# Design review: a minibinder against a mycobacterial CdiI domain protein

The target was a CdiI immunity protein domain-containing protein from Mycobacteriaceae.

Target sequence: MSGFVRFIEDDWSWSSSMTRLLFDFLVDQLPEGHARSYIEELRDNNVMMLDLRDPSQDLIVAAIVDDFPRYLEGMDSNLRMSLQPGFTELLKLANSQHRHNQATTA

Starting binder sequence: MSKAEEAEKRVREEAEKVLSGGANRDNMINLMLAVGLLITKYSGKDPEKAQEAIDVLKELVKRFGFDEGPEFNELLDSLEEDLKEKVEEVEAQ

Predicted structure:
Amino acid sequence: MSGFVRFIEDDWSWSSSMTRLLFDFLVDQLPEGHARSYIEELRDNNVMMLDLRDPSQDLIVAAIVDDFPRYLEGMDSNLRMSLQPGFTELLKLANSQHRHNQATTA
Amino acid sequence: MSKAEEAEKRVREEAEKVLSGGANRDNMINLMLAVGLLITKYSGKDPEKAQEAIDVLKELVKRFGFDEGPEFNELLDSLEEDLKEKVEEVEAQ
């Protein structure tokens, strides 16, 4: 079972479990507002698909870039090692999206 | 226009792009994203409308012979399986 996140540079795809893990992180990290509600609706409906190409959603992208590395470091080390390659790709694409968003909104 | 009506409009628009330009990975994923959004608005209120959107996606996959590997198919199957469970829960009440 798969999930995915679409960025302007490329899609990130992994298991639905790993996509749900990302969504759980985002709901916990994002402040109350439209961005958190959007992720909550996706997660609560098991819609493991997220489109982050629109610069208006940079709050979500920024949370991935700024906070997700610490979240990963808080995991059990065996689990973190097995998950690191897939989430390294996520961080690469999120950083690229964030740079794009900053250049577009400036 | 309500958020649910906006989701329906988006599904129609993405489906029209597929109908006019044929199926490729980009437009079929865009259609699936629109269907996913519609599911978030209808699955708890009118799951039959959510199923109708999934059926549009399935029809276009079949019509154009779209086959981009297991990733797309797994996502589509997941959406339909989860919605089927919600429909069964409602009918069992």

Every structure and binding outcome described here was computed, and none was measured.

## Helix 4 beside target N46

The first candidate, D82A, was predicted to enhance affinity greatly compared with the starting sequence. On binder helix 4, D82 had hydrogen-bonded to the target's loop residue N46 and rested against it. Alanine kept the packing without the hydrogen bond. Elsewhere, binder S78 gained a hydrogen bond to the backbone of target S2, and binder E81 and L33 reached target M1 and R6, respectively, while binder L79 left target V47. A small, uncharged side chain may have let the helix settle more comfortably against the loop. This candidate became the parent sequence.

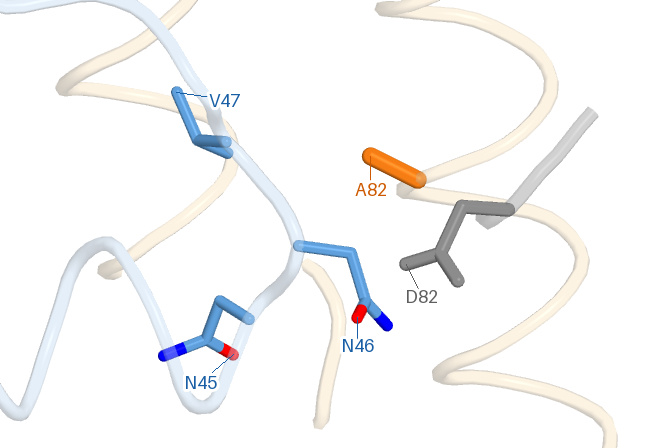
D82A beside target N45, N46 and V47, with the old side chain in gray, the new one in orange and target residues in blue. The close-ups each come from a single predicted structure, whose polar contacts are dashed; only those that persist from model to model count as bonds in the text.

## Along helix 2

According to the model, T40Y likely diminished binding severely. Binder T40 had nestled among target E41, L42, N45 and V47, and with tyrosine there the complex could not be placed reliably. The ring was probably too large for a space that suited threonine. The parent sequence kept T40.

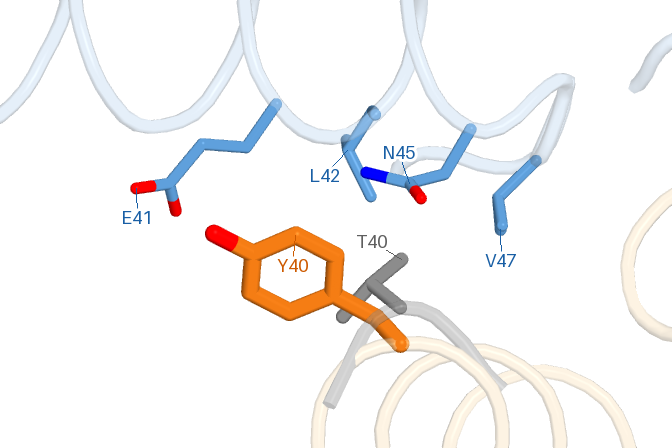
T40Y with target E41, L42, N45 and V47.

R25K, at the other end of binder helix 2, greatly weakened predicted binding. R25 had formed a salt bridge with target D11, despite lying near the like charge of target R6. Lysine made no lasting contact, and new packing of binder L33 against target F4 and L50 did not compensate. Positive charge alone seemed insufficient, perhaps because the bridge needed arginine's reach and broad guanidinium group. R25 was retained.

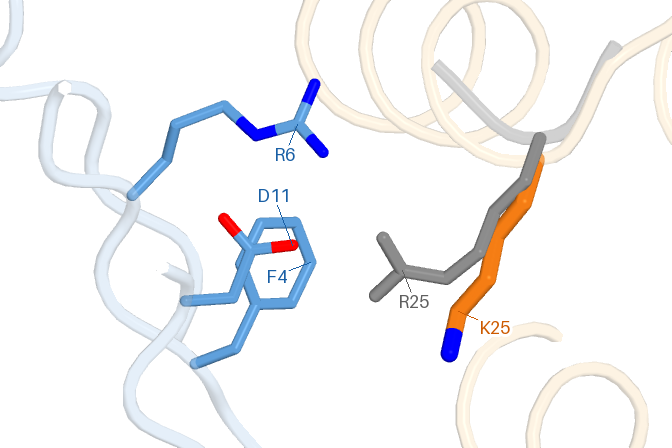
R25K with target F4, R6 and D11.

Compared with the parent sequence, G36Y was predicted to reduce affinity sharply. Binder G36, midway along helix 2, had only grazed target V47, and the tyrosine variant gave no trustworthy bound arrangement. A glycine with little contact can mark a place where the chains pass too closely for a large side chain, which was a plausible reading here. The substitution was dropped.

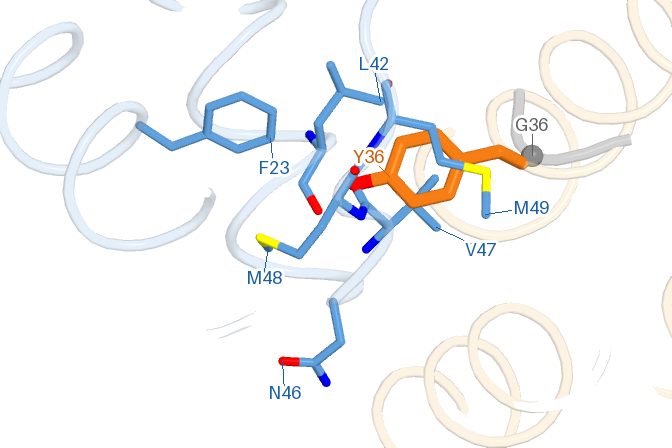
G36Y laid onto the parent sequence's pose, with target F23, L42, N46, V47, M48 and M49.

## Contacts with target S2, M49 and E41

The model indicated that S78I/L79I, both on binder helix 4, likely diminished binding by a wide margin. I78 exchanged serine's hydrogen bond to the target S2 backbone for packing against target S2, G3, M48 and M49, while I79 met M49 as leucine had. Hydrogen bonds also disappeared from binder D26, S43 and E74 to target R6, N45 and S2, respectively. Adjacent β-branched residues may have shifted the binder at the expense of these polar contacts, though neither substitution was tested alone. Neither was kept.

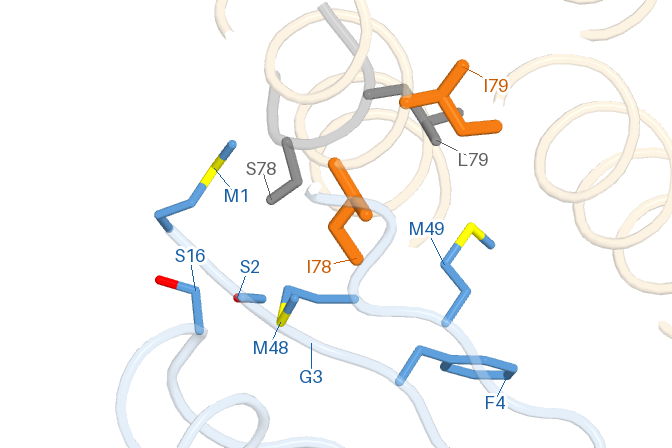
S78I/L79I with target M1, S2, G3, F4, S16, M48 and M49.

K41T/S78D, spanning binder helices 2 and 4, weakened modelled binding drastically. In the parent sequence, K41 had lain against target E41 and formed a salt bridge with it, and S78 had bonded to the target S2 backbone. The candidate's placement was too uncertain to assign new contacts. Threonine removed a complementary charge, and aspartate cannot ordinarily donate a side-chain hydrogen bond as serine does, so either could have contributed. The parent sequence stood.

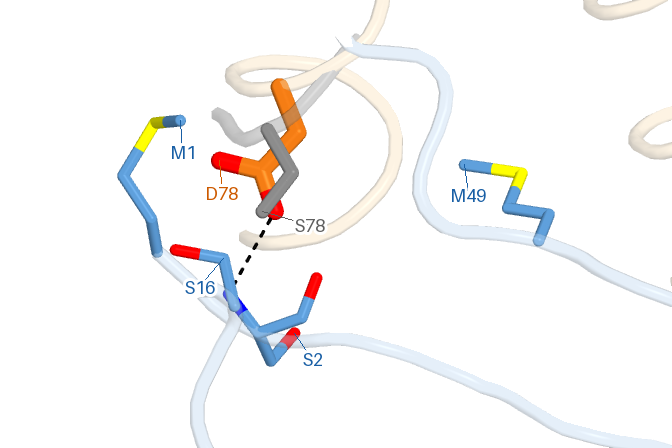
The S78D substitution with target M1, S2, S16 and M49.

## Helix 2 facing target R6 and R53

N30P was expected to give far lower affinity than the parent sequence. Binder N30 had hydrogen-bonded to target R6 and R53, and no dependable pose emerged with proline. Proline lacks both asparagine's side-chain amide and the backbone NH that a helix uses, so it may have distorted helix 2 as well as removing those bonds. It was not carried forward.

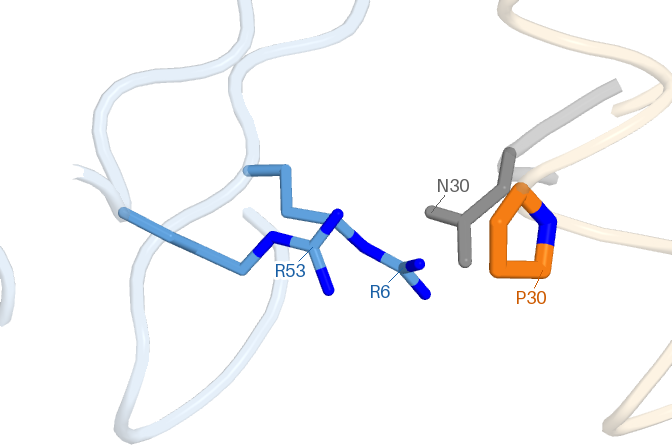
N30P superimposed on the parent sequence's pose, with target R6 and R53.

Judging from the model, N30R/D77F likely diminished binding greatly. Binder R30 gave up asparagine's hydrogen bonds and brought a positive charge near target R53. On helix 4, F77 packed against target M1, which aspartate had only brushed. Binder D26 gained a salt bridge to target R53 but lost its backbone hydrogen bond with target R6, and binder L33 and L75 parted from target R6 and S2, respectively. Repulsion at position 30 was a reasonable suspect, although a cost from F77 could not be excluded. Both substitutions were set aside.

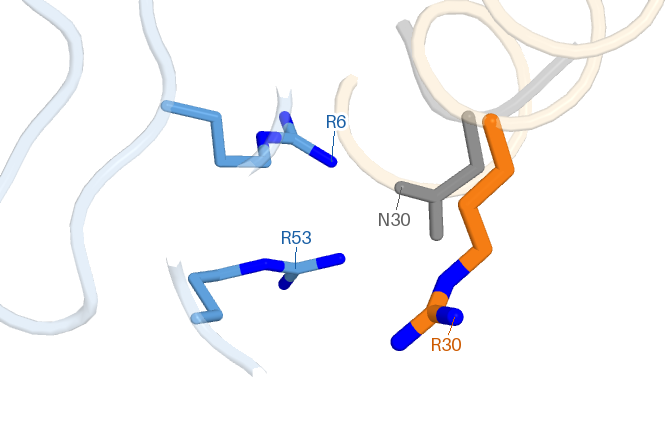
The N30R substitution with target R6 and R53.

## Helix 4 from target F4 to N46

L75I, a change of isomer on binder helix 4, left computed binding much weaker. Leucine had spanned target S2, F4 and M49, whereas isoleucine reached only M49, and binder M32 lost its own contact with that methionine. Since the side chains are similarly hydrophobic, the position of the branch probably mattered. L75 stayed.

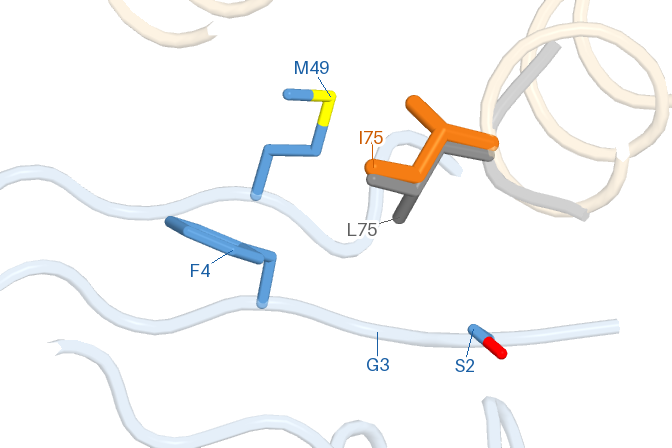
L75I with target S2, G3, F4 and M49.

Relative to the parent sequence, K86Q was predicted to reduce affinity. Binder K86 had made only glancing contact with target D44 and N45, while glutamine formed a hydrogen bond to N45. The added bond did not explain the decline, which may have reflected the loss of a longer-range attraction between lysine and the acidic D44. Lysine was kept.

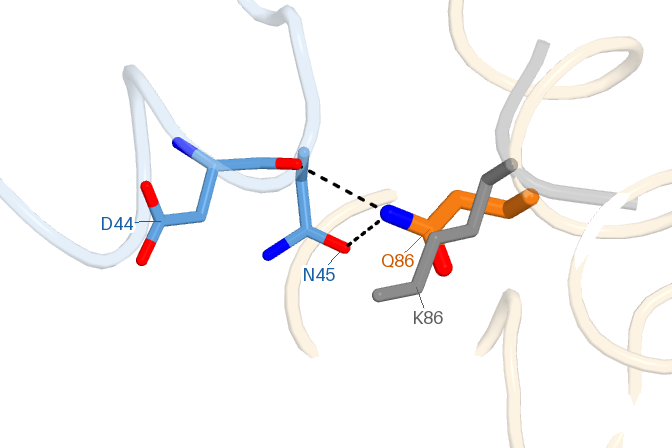
K86Q with target D44 and N45.

By the model's account, A82E likely diminished binding heavily. Glutamate lay against target N45, where alanine had met N46. Binder K86 gained a hydrogen bond to target N45 as binder S43 lost one, and binder L33 and I39 came away from target R6 and V47, respectively. Both acidic residues had now ranked far below alanine, suggesting that this site disfavored negative charge, extra bulk or both. A82 remained.

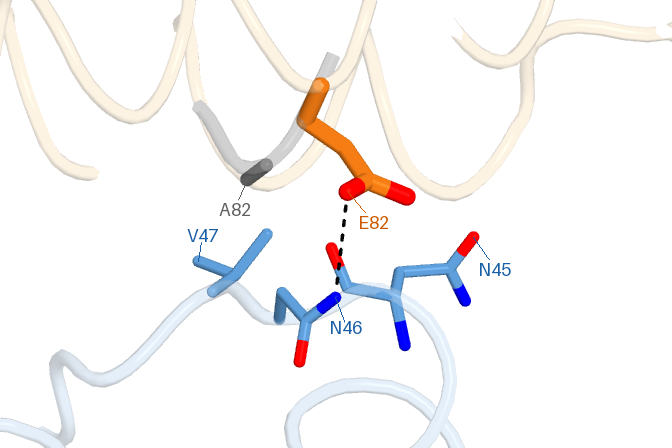
A82E with target N45, N46 and V47.

## The polar edges at target D11, E41 and N46

R25M, on binder helix 2, weakened predicted binding by a large amount. Methionine lost the salt bridge to target D11 and found no stable partner, although binder L33 gained packing against target F4. With lysine having supplied charge and methionine a long flexible chain, the results together pointed to the guanidinium group as the useful feature. The parent sequence was unchanged.

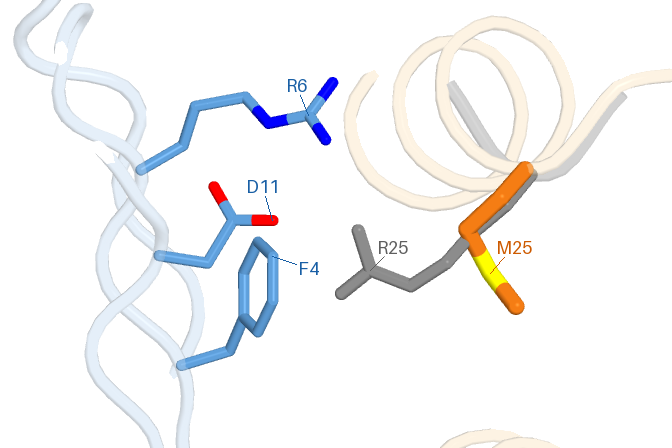
R25M with target F4, R6 and D11.

K41Y/E85R was predicted to enhance affinity over the parent sequence. On binder helix 2, Y41 still packed against target E41 and replaced the salt bridge with a hydrogen bond. On helix 4, R85 hydrogen-bonded to target N46 as glutamate had, and also leaned against it. Binder K3 took up a salt bridge with target E41, and binder K86 bonded to target N45. In exchange, binder L33, T40 and S43 lost contacts with target R6, V47 and N45, respectively. Closer engagement of E41 and the asparagines may have outweighed these losses, but the credit could not be divided between the substitutions. Both joined D82A in the parent sequence.

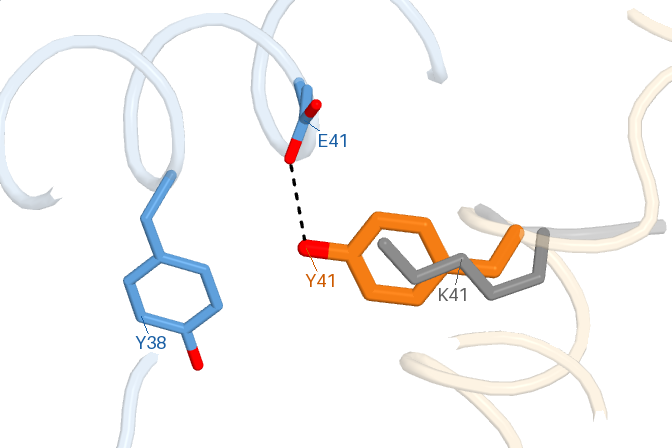
The binder's K41Y substitution with target Y38 and E41.

## Helix 2 and the target strand at F4 and R6

The model suggested that L38V, on binder helix 2, likely enhanced binding. Neither leucine nor valine touched the target consistently, so direct contacts did not account for the gain. Binder M32 and L33 picked up packing against target F4 and R6, respectively, while binder T40 stopped packing against target N45, and binder E74 and L75 lost their hydrogen bond and packing with target S2. The smaller residue may have adjusted how helix 2 sat within the binder. V38 was carried forward into the parent sequence.

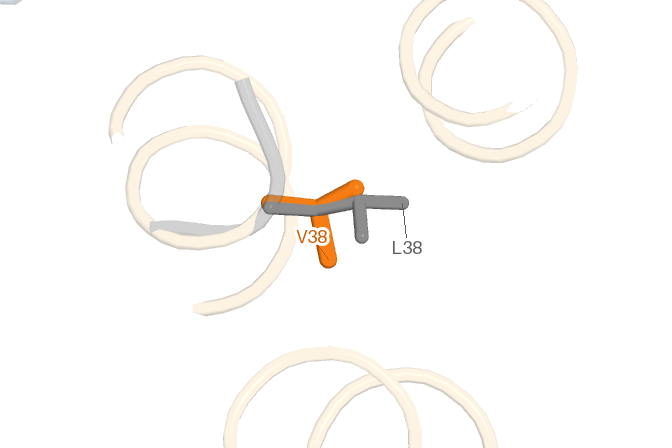
L38V in the binder, with no target residue near enough to be drawn.

D26I, near the start of binder helix 2, severely weakened modelled binding. Isoleucine preserved the backbone hydrogen bond with target R6 but could not form aspartate's salt bridge to it. Renewed contacts from binder E74 to target S2 and from binder L75 to target M49 did not offset this, which implied that the charge pairing mattered. D26 was retained.

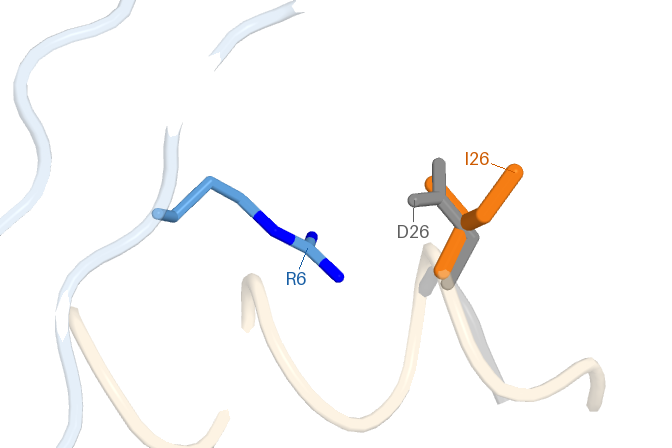
D26I with target R6.

## Helix 4 beside target S2 and M49

E74Y was predicted to preserve roughly the affinity of the parent sequence. Glutamate and tyrosine both merely skimmed target S2, so this binder position appeared peripheral enough to accept very different chemistry. With no clear gain, the substitution was not adopted.

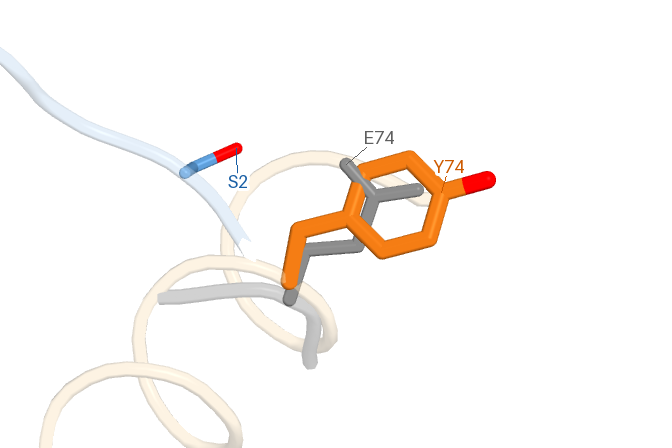
E74Y with target S2.

In the model, L79Y likely had little effect on binding. Tyrosine rested against target M49 as leucine had, and binder L75 regained contact with M49. Binder R85 lost its hydrogen bond to target N46 but also moved clear of the like charge of target R20. These changes may have balanced out, and the parent sequence kept L79.

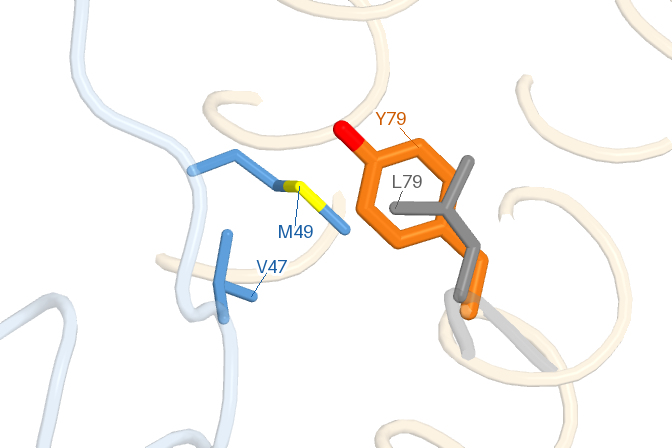
L79Y with target V47 and M49.

## The whole interface

The best design was L38V/K41Y/D82A/E85R. It was predicted to bind far better than the starting sequence, and its interface was modelled with confidence.

Final binder sequence: MSKAEEAEKRVREEAEKVLSGGANRDNMINLMLAVGLVITYYSGKDPEKAQEAIDVLKELVKRFGFDEGPEFNELLDSLEEALKRKVEEVEAQ

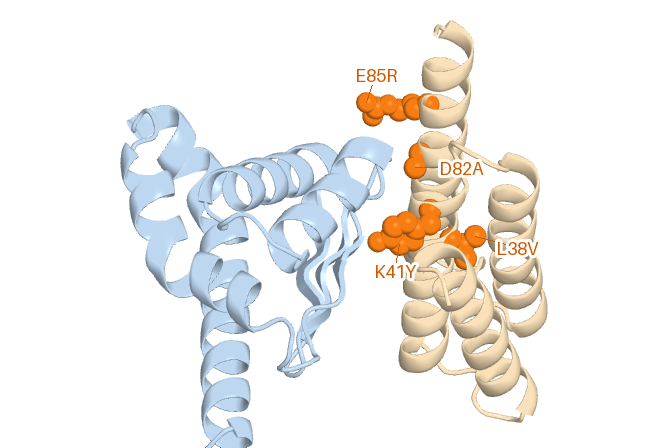
The final complex, with the target in pale blue, the binder in pale orange and side chains that differ from the start as orange spheres.

The predictions favored precise polar partners at the start of binder helix 2: arginine at 25 for target D11, aspartate at 26 for target R6, and asparagine at 30 for target R6 and R53. Beside them, binder I29, M32, L33, L75 and L79 covered the hydrophobic patch around target F4 and M49. Position 75 preferred leucine to isoleucine, whereas 79 and the peripheral 74 accepted tyrosine.

Near target L42 through V47, the models preferred small binder residues: glycine at 36, threonine at 40 and alanine at 82. They also favored binder Y41 and R85 as a pair facing target E41 and N46, lysine at 86, and valine at 38, away from direct contact. Serine at 78 offered a hydrogen bond to the target backbone, though it was replaced only alongside other substitutions.

The predictions argued against bulky rings at binder 36 and 40, acids at 82, proline at 30 and, less certainly, arginine there. Extra packing elsewhere did not make up for losing the salt bridges to target D11 and R6.